# Design review: a minibinder against a plasmid stabilization protein

This site on a plasmid stabilization protein from Pseudomonadota posed a problem of mixed chemistry. Its mostly helical surface placed aromatic and aliphatic side chains among charged and polar ones. Covering nonpolar surface is generally favorable, but polar groups covered along with it lose their water and need new partners.

The target sequence was: MASYQVLNTASYRIDEIYLYSWDQWGEAQAKRYIQGLFDCIEKIAKREVLWKVIPAEYEVSGYYTHYEKHFVYWRELSDGSVGIATILHQSMSIGDRLLEDL

The 92-residue starting minibinder was: ESEEREFEAFFEEFAREVEEKGADDVEEDFLKRFKKFISKMSLDVGEPYIFLLSAFVSIYRKSSDEDFKRKLKKLYDKGRQLILEIFAEERR

The predicted pose of the binder on its target:
Amino acid sequence: MASYQVLNTASYRIDEIYLYSWDQWGEAQAKRYIQGLFDCIEKIAKREVLWKVIPAEYEVSGYYTHYEKHFVYWRELSDGSVGIATILHQSMSIGDRLLEDL
Amino acid sequence: ESEEREFEAFFEEFAREVEEKGADDVEEDFLKRFKKFISKMSLDVGEPYIFLLSAFVSIYRKSSDEDFKRKLKKLYDKGRQLILEIFAEERR
Repeated sequence: MASYQVLNTASYRIDEIYLYSWDQWGEAQAKRYIQGLFDCIEKIAKREVLWKVIPAEYEVSGYYTHYEKHFVYWRELSDGSVGIATILHQSMSIGDRLLEDL
Repeated sequence: ESEEREFEAFFEEFAREVEEKGADDVEEDFLKRFKKFISKMSLDVGEPYIFLLSAFVSIYRKSSDEDFKRKLKKLYDKGRQLILEIFAEERR
């Protein structure tokens, strides 16, 4: 059974994504997008997706995985579980946001 | 789908109680009953999270009462935390 935690910042990003998706495409699409996002998170915890290391130039440690229009940023926690640190739209400038969210 | 509508009715009941009493006075009963509801659903966090979020948003966006909205958000935040804690604890 895969072990993960959705950290506070990431949970607020999920809420923001839901609201934006609802406004743009309606409730049904928003629910599908968020369900797919949680499916992706579960695969991250199982190491069943591709991931990349956050470039050292951003001075944070961790990994990221692509889900649709977003990057899911995550790291291994001290107990060995996966921590979902934040979720950012793929078009965002990463540097300042990663330091604020991680 | 029928579970989602059942939850919406359940959450609306507590939203009315929050308006009357405040989030602190309803929190324990809400979390106890929500935990029971979650236990009947899914092995992952997605489904109960979506149910809670969608029910919260539908009520929150319709209200112009800022005091009620603040109280309701407090209850929502506690429900969200419960979901995340339950699934994290089951993995440890």

All structures and binding outcomes here were computed, with no experimental measurement behind them. Each variant was built on the baseline, the best design at that point, and compared with it. Every swap was in the binder.

## Helix 3 and the surface around target Phe38

The first variant combined Val45Ile and Gly46Leu, and its predicted binding came out about level with the baseline. Both positions lay early in binder helix 3. Ile45 touched target Tyr4 and Phe38 as valine had, while Leu46 rested against target Gln35 and Phe38, where glycine had only grazed the ring. The added nonpolar bulk brought no evident benefit, and neither swap was kept.

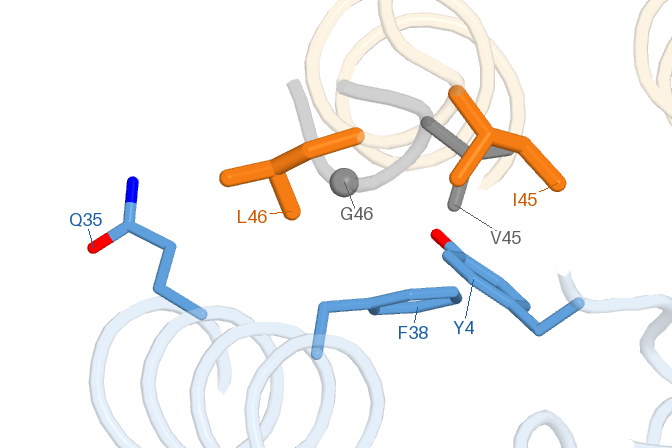
Val45Ile and Gly46Leu are shown by target Tyr4, Gln35 and Phe38, with old side chains gray, new ones orange and target residues blue. Each close-up shows one of several predicted models, with close polar atoms joined by dashes; the text counts only contacts that most of the models share.

The binder bearing Ile50Val, Ala88Leu and Glu90Arg was predicted to perform much like the baseline. In helix 3, the shorter Val50 still met target Ile34 but exchanged Gln35 for Lys31. In the binder's C-terminal loop, Leu88 lay against target Gln5 as alanine had, and position 90 made no lasting contact with either side chain. These changes seemed tolerated, but the baseline stood.

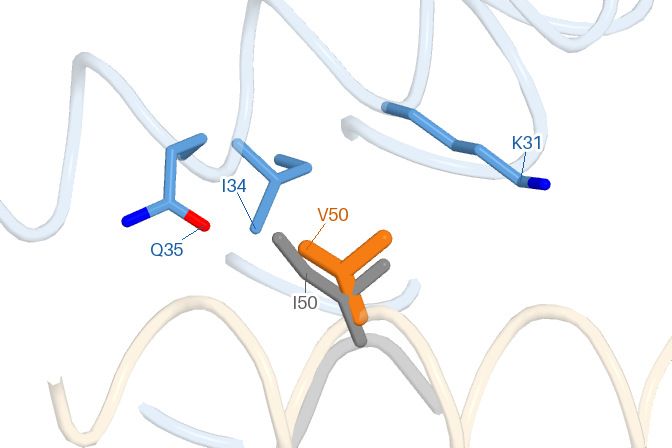
Ile50Val is shown with target Lys31, Ile34 and Gln35.

Glu4Trp together with Tyr49Ser sent predicted affinity sharply down. Binder Tyr49 had set its ring against target Ile14 and Phe38 while hydrogen bonding to Asp15 and the backbone of Ser11. Serine scarcely reached Asp15. In binder helix 1, Trp4 replaced a salt bridge to target Lys31 with packing against Lys31 and Ile34, and the binder as a whole shifted. Losing the tyrosine's combined polar and nonpolar fit was the likelier cause, although the swaps were not separated. Both were dropped.

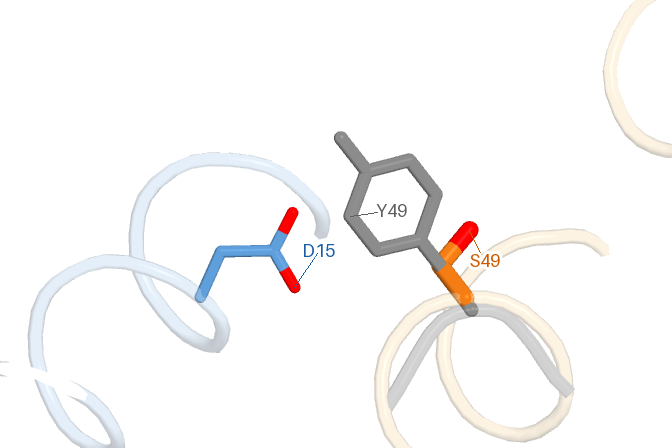
Tyr49Ser is shown near target Asp15, with the old binder overlaid on the new pose.

## Helix 4 and target Ser11 and Asp15

In the variant with Ile50Leu, Arg80Phe and Ala88Gln, modelled recognition of the target was far poorer than in the baseline. Arg80, in binder helix 4, had hydrogen bonded to target Ser11, leaned on Tyr12 and formed a salt bridge with Asp15. Phenylalanine offered only packing, against target Val6 and Ser11, and binder Tyr49 lost its bond to the Ser11 backbone. Leu50 exchanged target Gln35 for Lys31, and Gln88 gained a hydrogen bond to the backbone of target Tyr4. The lost polar contacts plausibly outweighed that gain, and the variant was set aside.

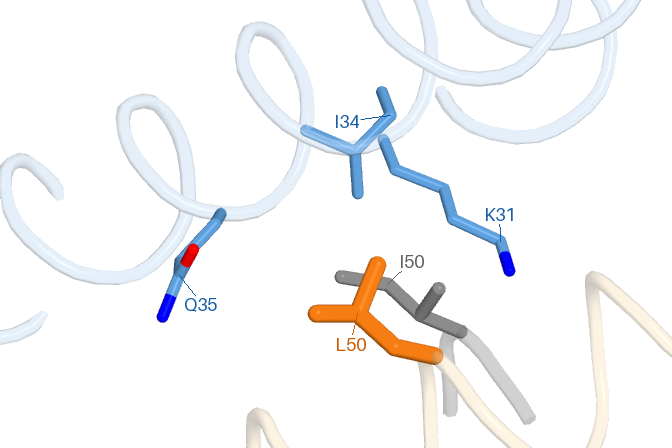
Ile50Leu is shown beside target Lys31, Ile34 and Gln35.

In the presence of Gly46Leu and Arg80Trp, predicted binding appeared greatly diminished. No reliable bound arrangement emerged, so the new contacts could not be read. Leucine at binder position 46 had been tolerated alongside Val45Ile, which pointed suspicion at position 80. Like phenylalanine, tryptophan lacks arginine's charge and flexible reach. Neither swap went forward.

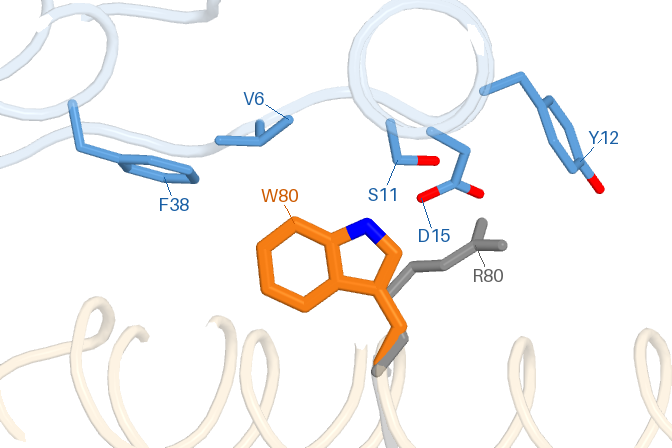
Arg80Trp is shown with target Val6, Ser11, Tyr12, Asp15 and Phe38.

The variant pairing Tyr76Phe with Leu84Met was expected to bind less avidly than the baseline. In binder helix 4, Phe76 still lay against target Asp15 but lacked the hydroxyl that had hydrogen bonded to it. Met84 touched target Val6 just as leucine had. The missing bond was the more apparent explanation, though a cost from methionine could not be excluded, and the baseline was retained.

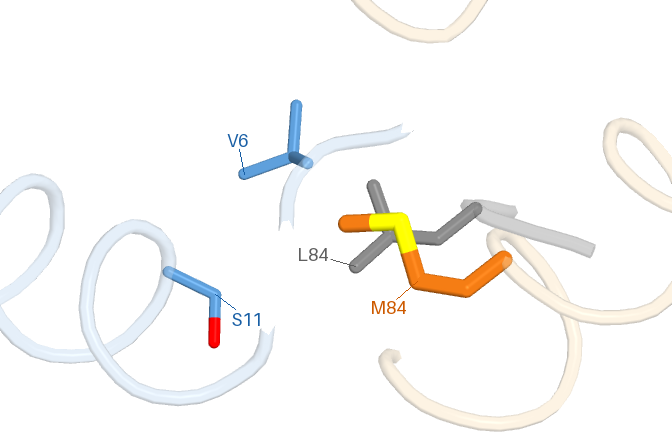
Leu84Met is shown near target Val6 and Ser11.

## Polar side chains facing target Gln35 and Asp15

For the Glu47Gln variant, computed binding showed a gain over the baseline. Glu47, in binder helix 3, had only brushed target Gln35, and glutamine made no persistent contact. Binder Leu84 also eased away from target Val6, so the contacts did not explain the gain. Removing a negative charge may have reduced repulsion from the target's acidic Asp39 and Glu42. This variant became the baseline.

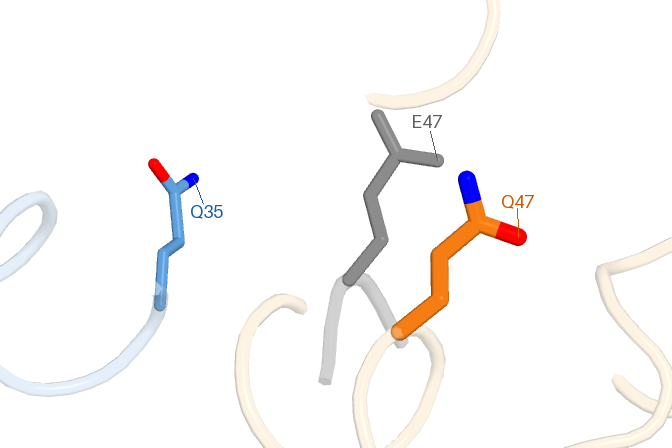
Glu47Gln is shown with target Gln35.

The binder bearing Tyr76Lys underperformed the new baseline in the predictions. Lysine formed a salt bridge with target Asp15 in place of tyrosine's hydrogen bond and packing. Elsewhere, binder Asp44 gained a hydrogen bond to target Gln35 but approached Asp39, and binder Glu4 approached target Glu27, both like-charge pairings. Taken with the phenylalanine variant, this suggested that position 76 benefited from having ring and hydroxyl together. Tyrosine stayed.

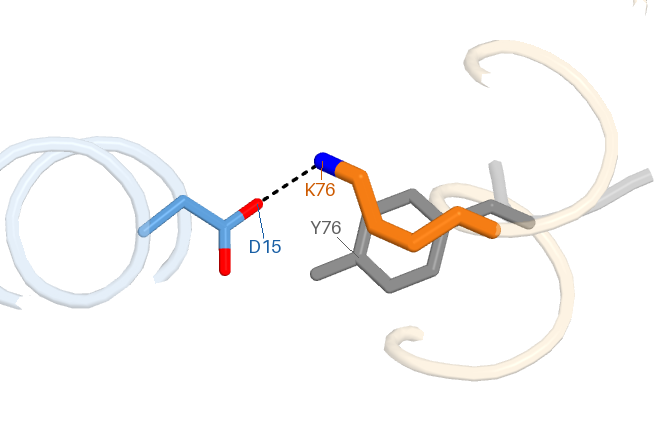
Tyr76Lys is shown next to target Asp15.

## Along helix 3, from target Trp22 to Glu42

With Leu53Glu, Val57Glu and Glu90Ser, predicted affinity fell steeply. The variant could not be placed on the target with confidence. In the baseline, binder Leu53 had rested on target Asp15 and Tyr18, and binder Val57 on target Tyr18, Leu19 and Trp22, while position 90 had no stable contact. Burying carboxylates against that largely nonpolar patch, one of them beside an aspartate, was probably costly. All three swaps were discarded.

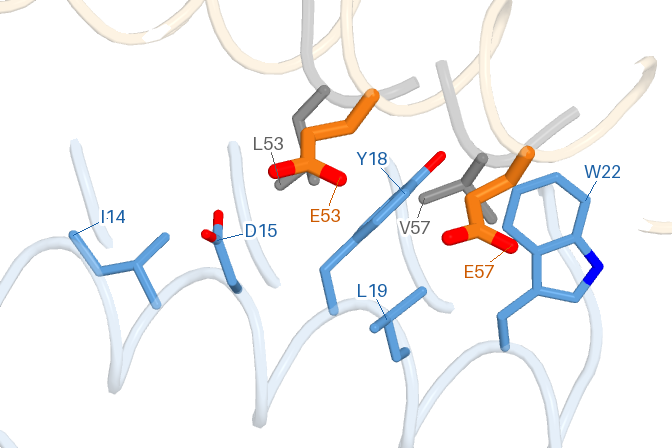
Leu53Glu and Val57Glu are shown with target Ile14, Asp15, Tyr18, Leu19 and Trp22.

In the Asp44Lys and Leu84Gln variant, predicted recognition was poorer than in the baseline. Lys44, in the binder loop before helix 3, removed a like-charge pairing with target Glu42 but lay against that residue without forming a salt bridge. Binder Leu84 had lightly touched target Val6, Asn8 and Ser11, and glutamine skimmed only Val6. These small changes did not clearly account for the loss, and neither swap was adopted.

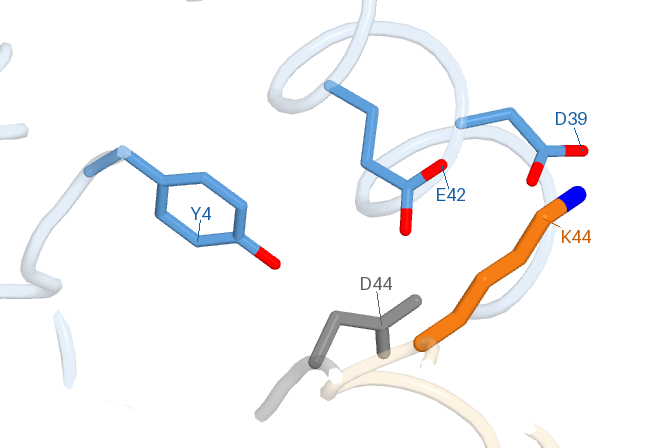
Asp44Lys is shown near target Tyr4, Asp39 and Glu42.

With Val57Pro and Glu89Asp present, modelled binding appeared much weaker than the baseline's. Pro57 still met target Tyr18, Leu19 and Trp22, and binder loop position 89 had no regular contact before or after. Other contacts rearranged, with binder Ile50 leaving target Ile34 and binder Asp44 and Gly46 engaging target Tyr4. Proline cannot donate a backbone hydrogen bond, so strain in helix 3 was a reasonable inference. The baseline was unchanged.

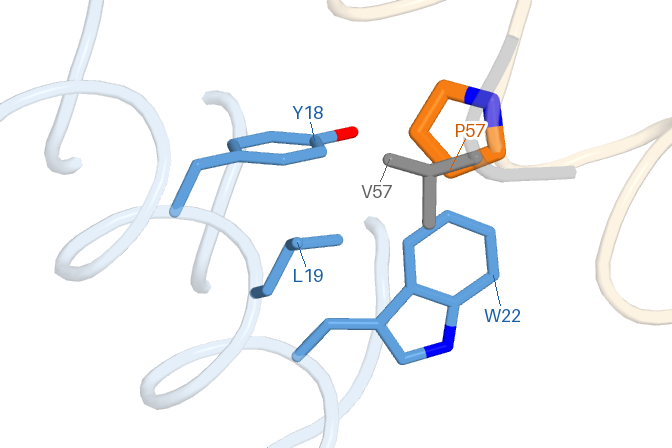
Val57Pro is shown against target Tyr18, Leu19 and Trp22.

The variant combining Ala23Val, Ser54Val and Arg61Phe was expected to bind more avidly than the baseline. In helix 3, Val54 kept serine's contact with target Lys31 and added Tyr18. Phe61 gave up arginine's salt bridge to target Asp23, stayed on Trp22 and reached Leu19. Binder position 23, in helix 2, had no consistent target contact, while binder Asp44 and Leu84 picked up target Tyr4 and Val6, respectively. Fuller nonpolar coverage of the aromatic patch may have helped, although no swap could be credited alone. All three entered the baseline.

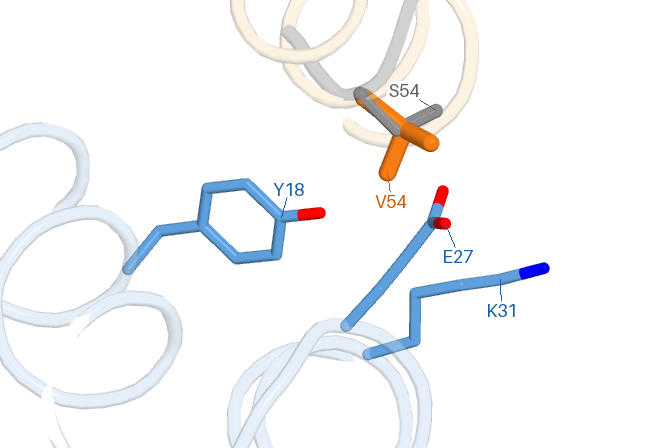
Ser54Val is shown with target Tyr18, Glu27 and Lys31.

## The middle of helix 3 and the binder's ends

For Leu53Lys, the computed result was a large loss of binding relative to the baseline. No dependable model of the complex was obtained. Leucine had lain against target Asp15 and Tyr18, so a positive charge might have seemed complementary. This isolated swap, consistent with the earlier glutamate variant, suggested instead that the position needed nonpolar packing and suited neither charge. Leucine was kept.

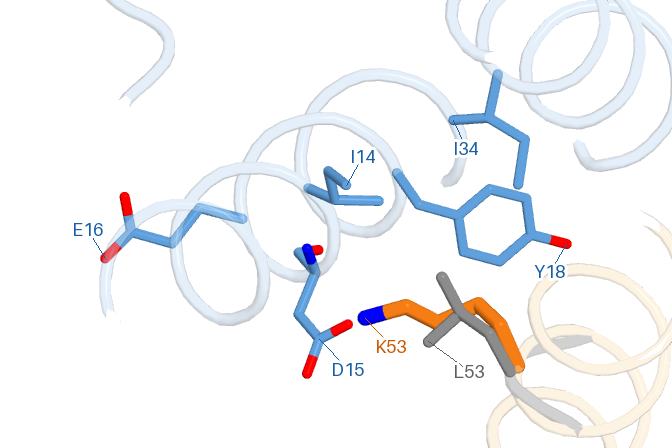
Leu53Lys is overlaid on the earlier design's pose, with target Ile14, Asp15, Glu16, Tyr18 and Ile34.

The binder bearing Glu4Asp and Arg91Leu was predicted to outperform the baseline. The shorter Asp4 lost the salt bridge to target Lys31, and loop position 91 had no sustained contact as either arginine or leucine. Elsewhere, binder Arg80 gained a hydrogen bond to target Tyr12, and binder Phe61 lost touch with target Leu19. Contacts at the swapped positions did not explain the improvement, which may have been indirect. Both swaps were carried forward.

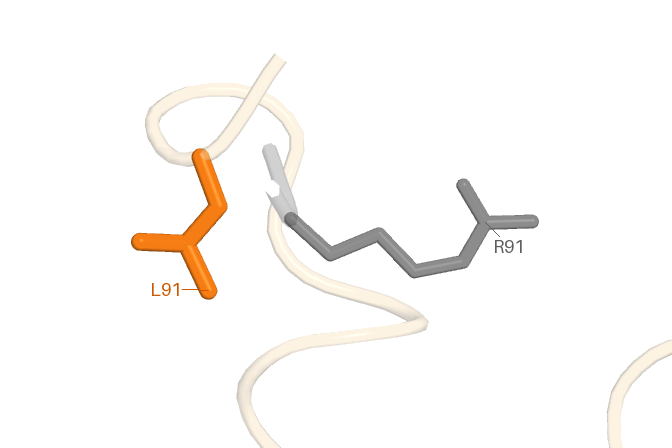
Arg91Leu is shown, with no target residue near enough to draw.

Leu53Tyr drove predicted affinity far below the baseline's. The model settled on no trustworthy placement of the binder. Tyrosine is uncharged, so charge could not be the whole explanation at this position. Its larger, rigid ring and polar tip probably fitted poorly into the space that leucine occupied against target Asp15 and Tyr18. The swap was rejected.

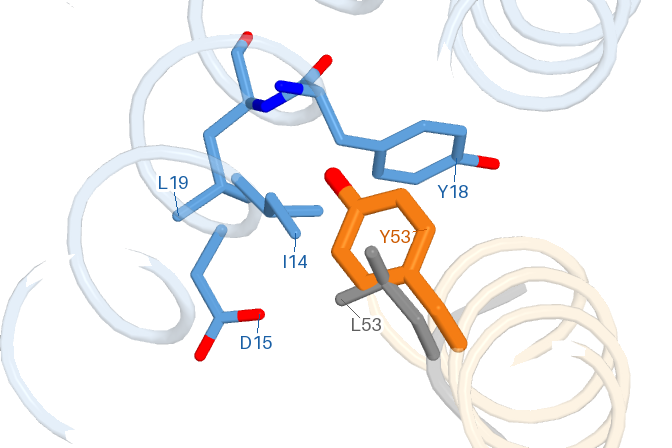
Leu53Tyr is overlaid on the earlier design's pose, with target Ile14, Asp15, Tyr18 and Leu19.

In the variant with Tyr49Lys, Leu53Val and Glu90Ile, computed recognition was far poorer than in the baseline. Again the bound arrangement was too uncertain to read. Lysine was unlikely to reproduce binder Tyr49's packing against target Ser11, Ile14 and Phe38 together with its hydrogen bonds, and valine may have been too short at position 53. Binder position 90 had tolerated arginine and seemed the least likely cause, but the effects could not be separated. None of the swaps was kept.

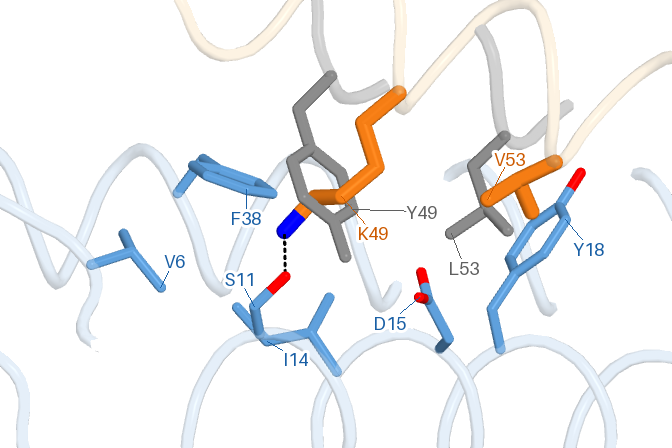
Tyr49Lys and Leu53Val are shown with target Val6, Ser11, Ile14, Asp15, Tyr18 and Phe38.

## The whole interface

The best design overall carried Glu4Asp, Ala23Val, Glu47Gln, Ser54Val, Arg61Phe and Arg91Leu. It was predicted to bind far better than the starting design, and its interface was modelled with confidence.

Its sequence was: ESEDREFEAFFEEFAREVEEKGVDDVEEDFLKRFKKFISKMSLDVGQPYIFLLVAFVSIYFKSSDEDFKRKLKKLYDKGRQLILEIFAEELR

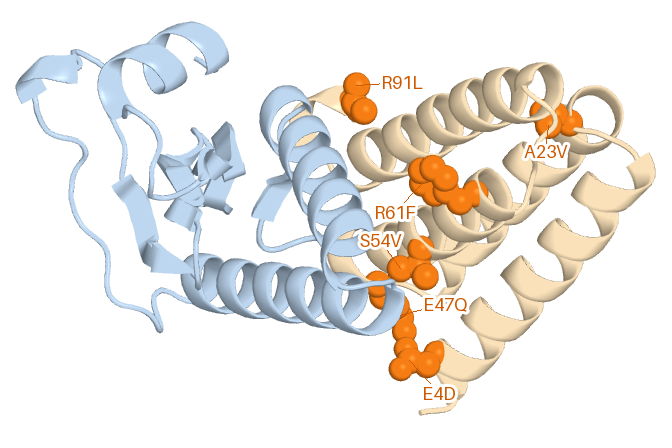
The final complex is shown with the target pale blue, the binder pale orange and the side chains that differ from the start as orange spheres.

The predictions favored a largely nonpolar face on binder helix 3. Val45 and Ile50 covered the surface around target Phe38 and tolerated isoleucine and valine, respectively, without gain. Leu53, Val54, Val57 and Phe61 covered the patch formed by target Tyr18, Leu19 and Trp22. Position 53 appeared especially selective for leucine, since every variant that replaced it fared far worse. Support for Val54 and Phe61 came only from a combined variant.

Around target Ser11, Tyr12 and Asp15, the predictions favored side chains that both packed and hydrogen bonded, namely binder Tyr49, Tyr76 and Arg80. In the final model both tyrosines bonded to target Asp15, while Arg80 bonded to target Ser11 and Tyr12 and no longer showed its initial salt bridge. At the edge of the interface, neutral glutamine was preferred to glutamate at binder position 47.

The predictions argued against charged side chains at binder positions 53 and 57, proline within helix 3, aromatic replacements for Arg80, and removal of either Tyr49 or Tyr76, though several of these cautions rested on combined swaps. Salt bridges alone were a poor guide to predicted binding. The favored design paired well-fitted nonpolar side chains with hydrogen-bonding partners for target Ser11 and Asp15.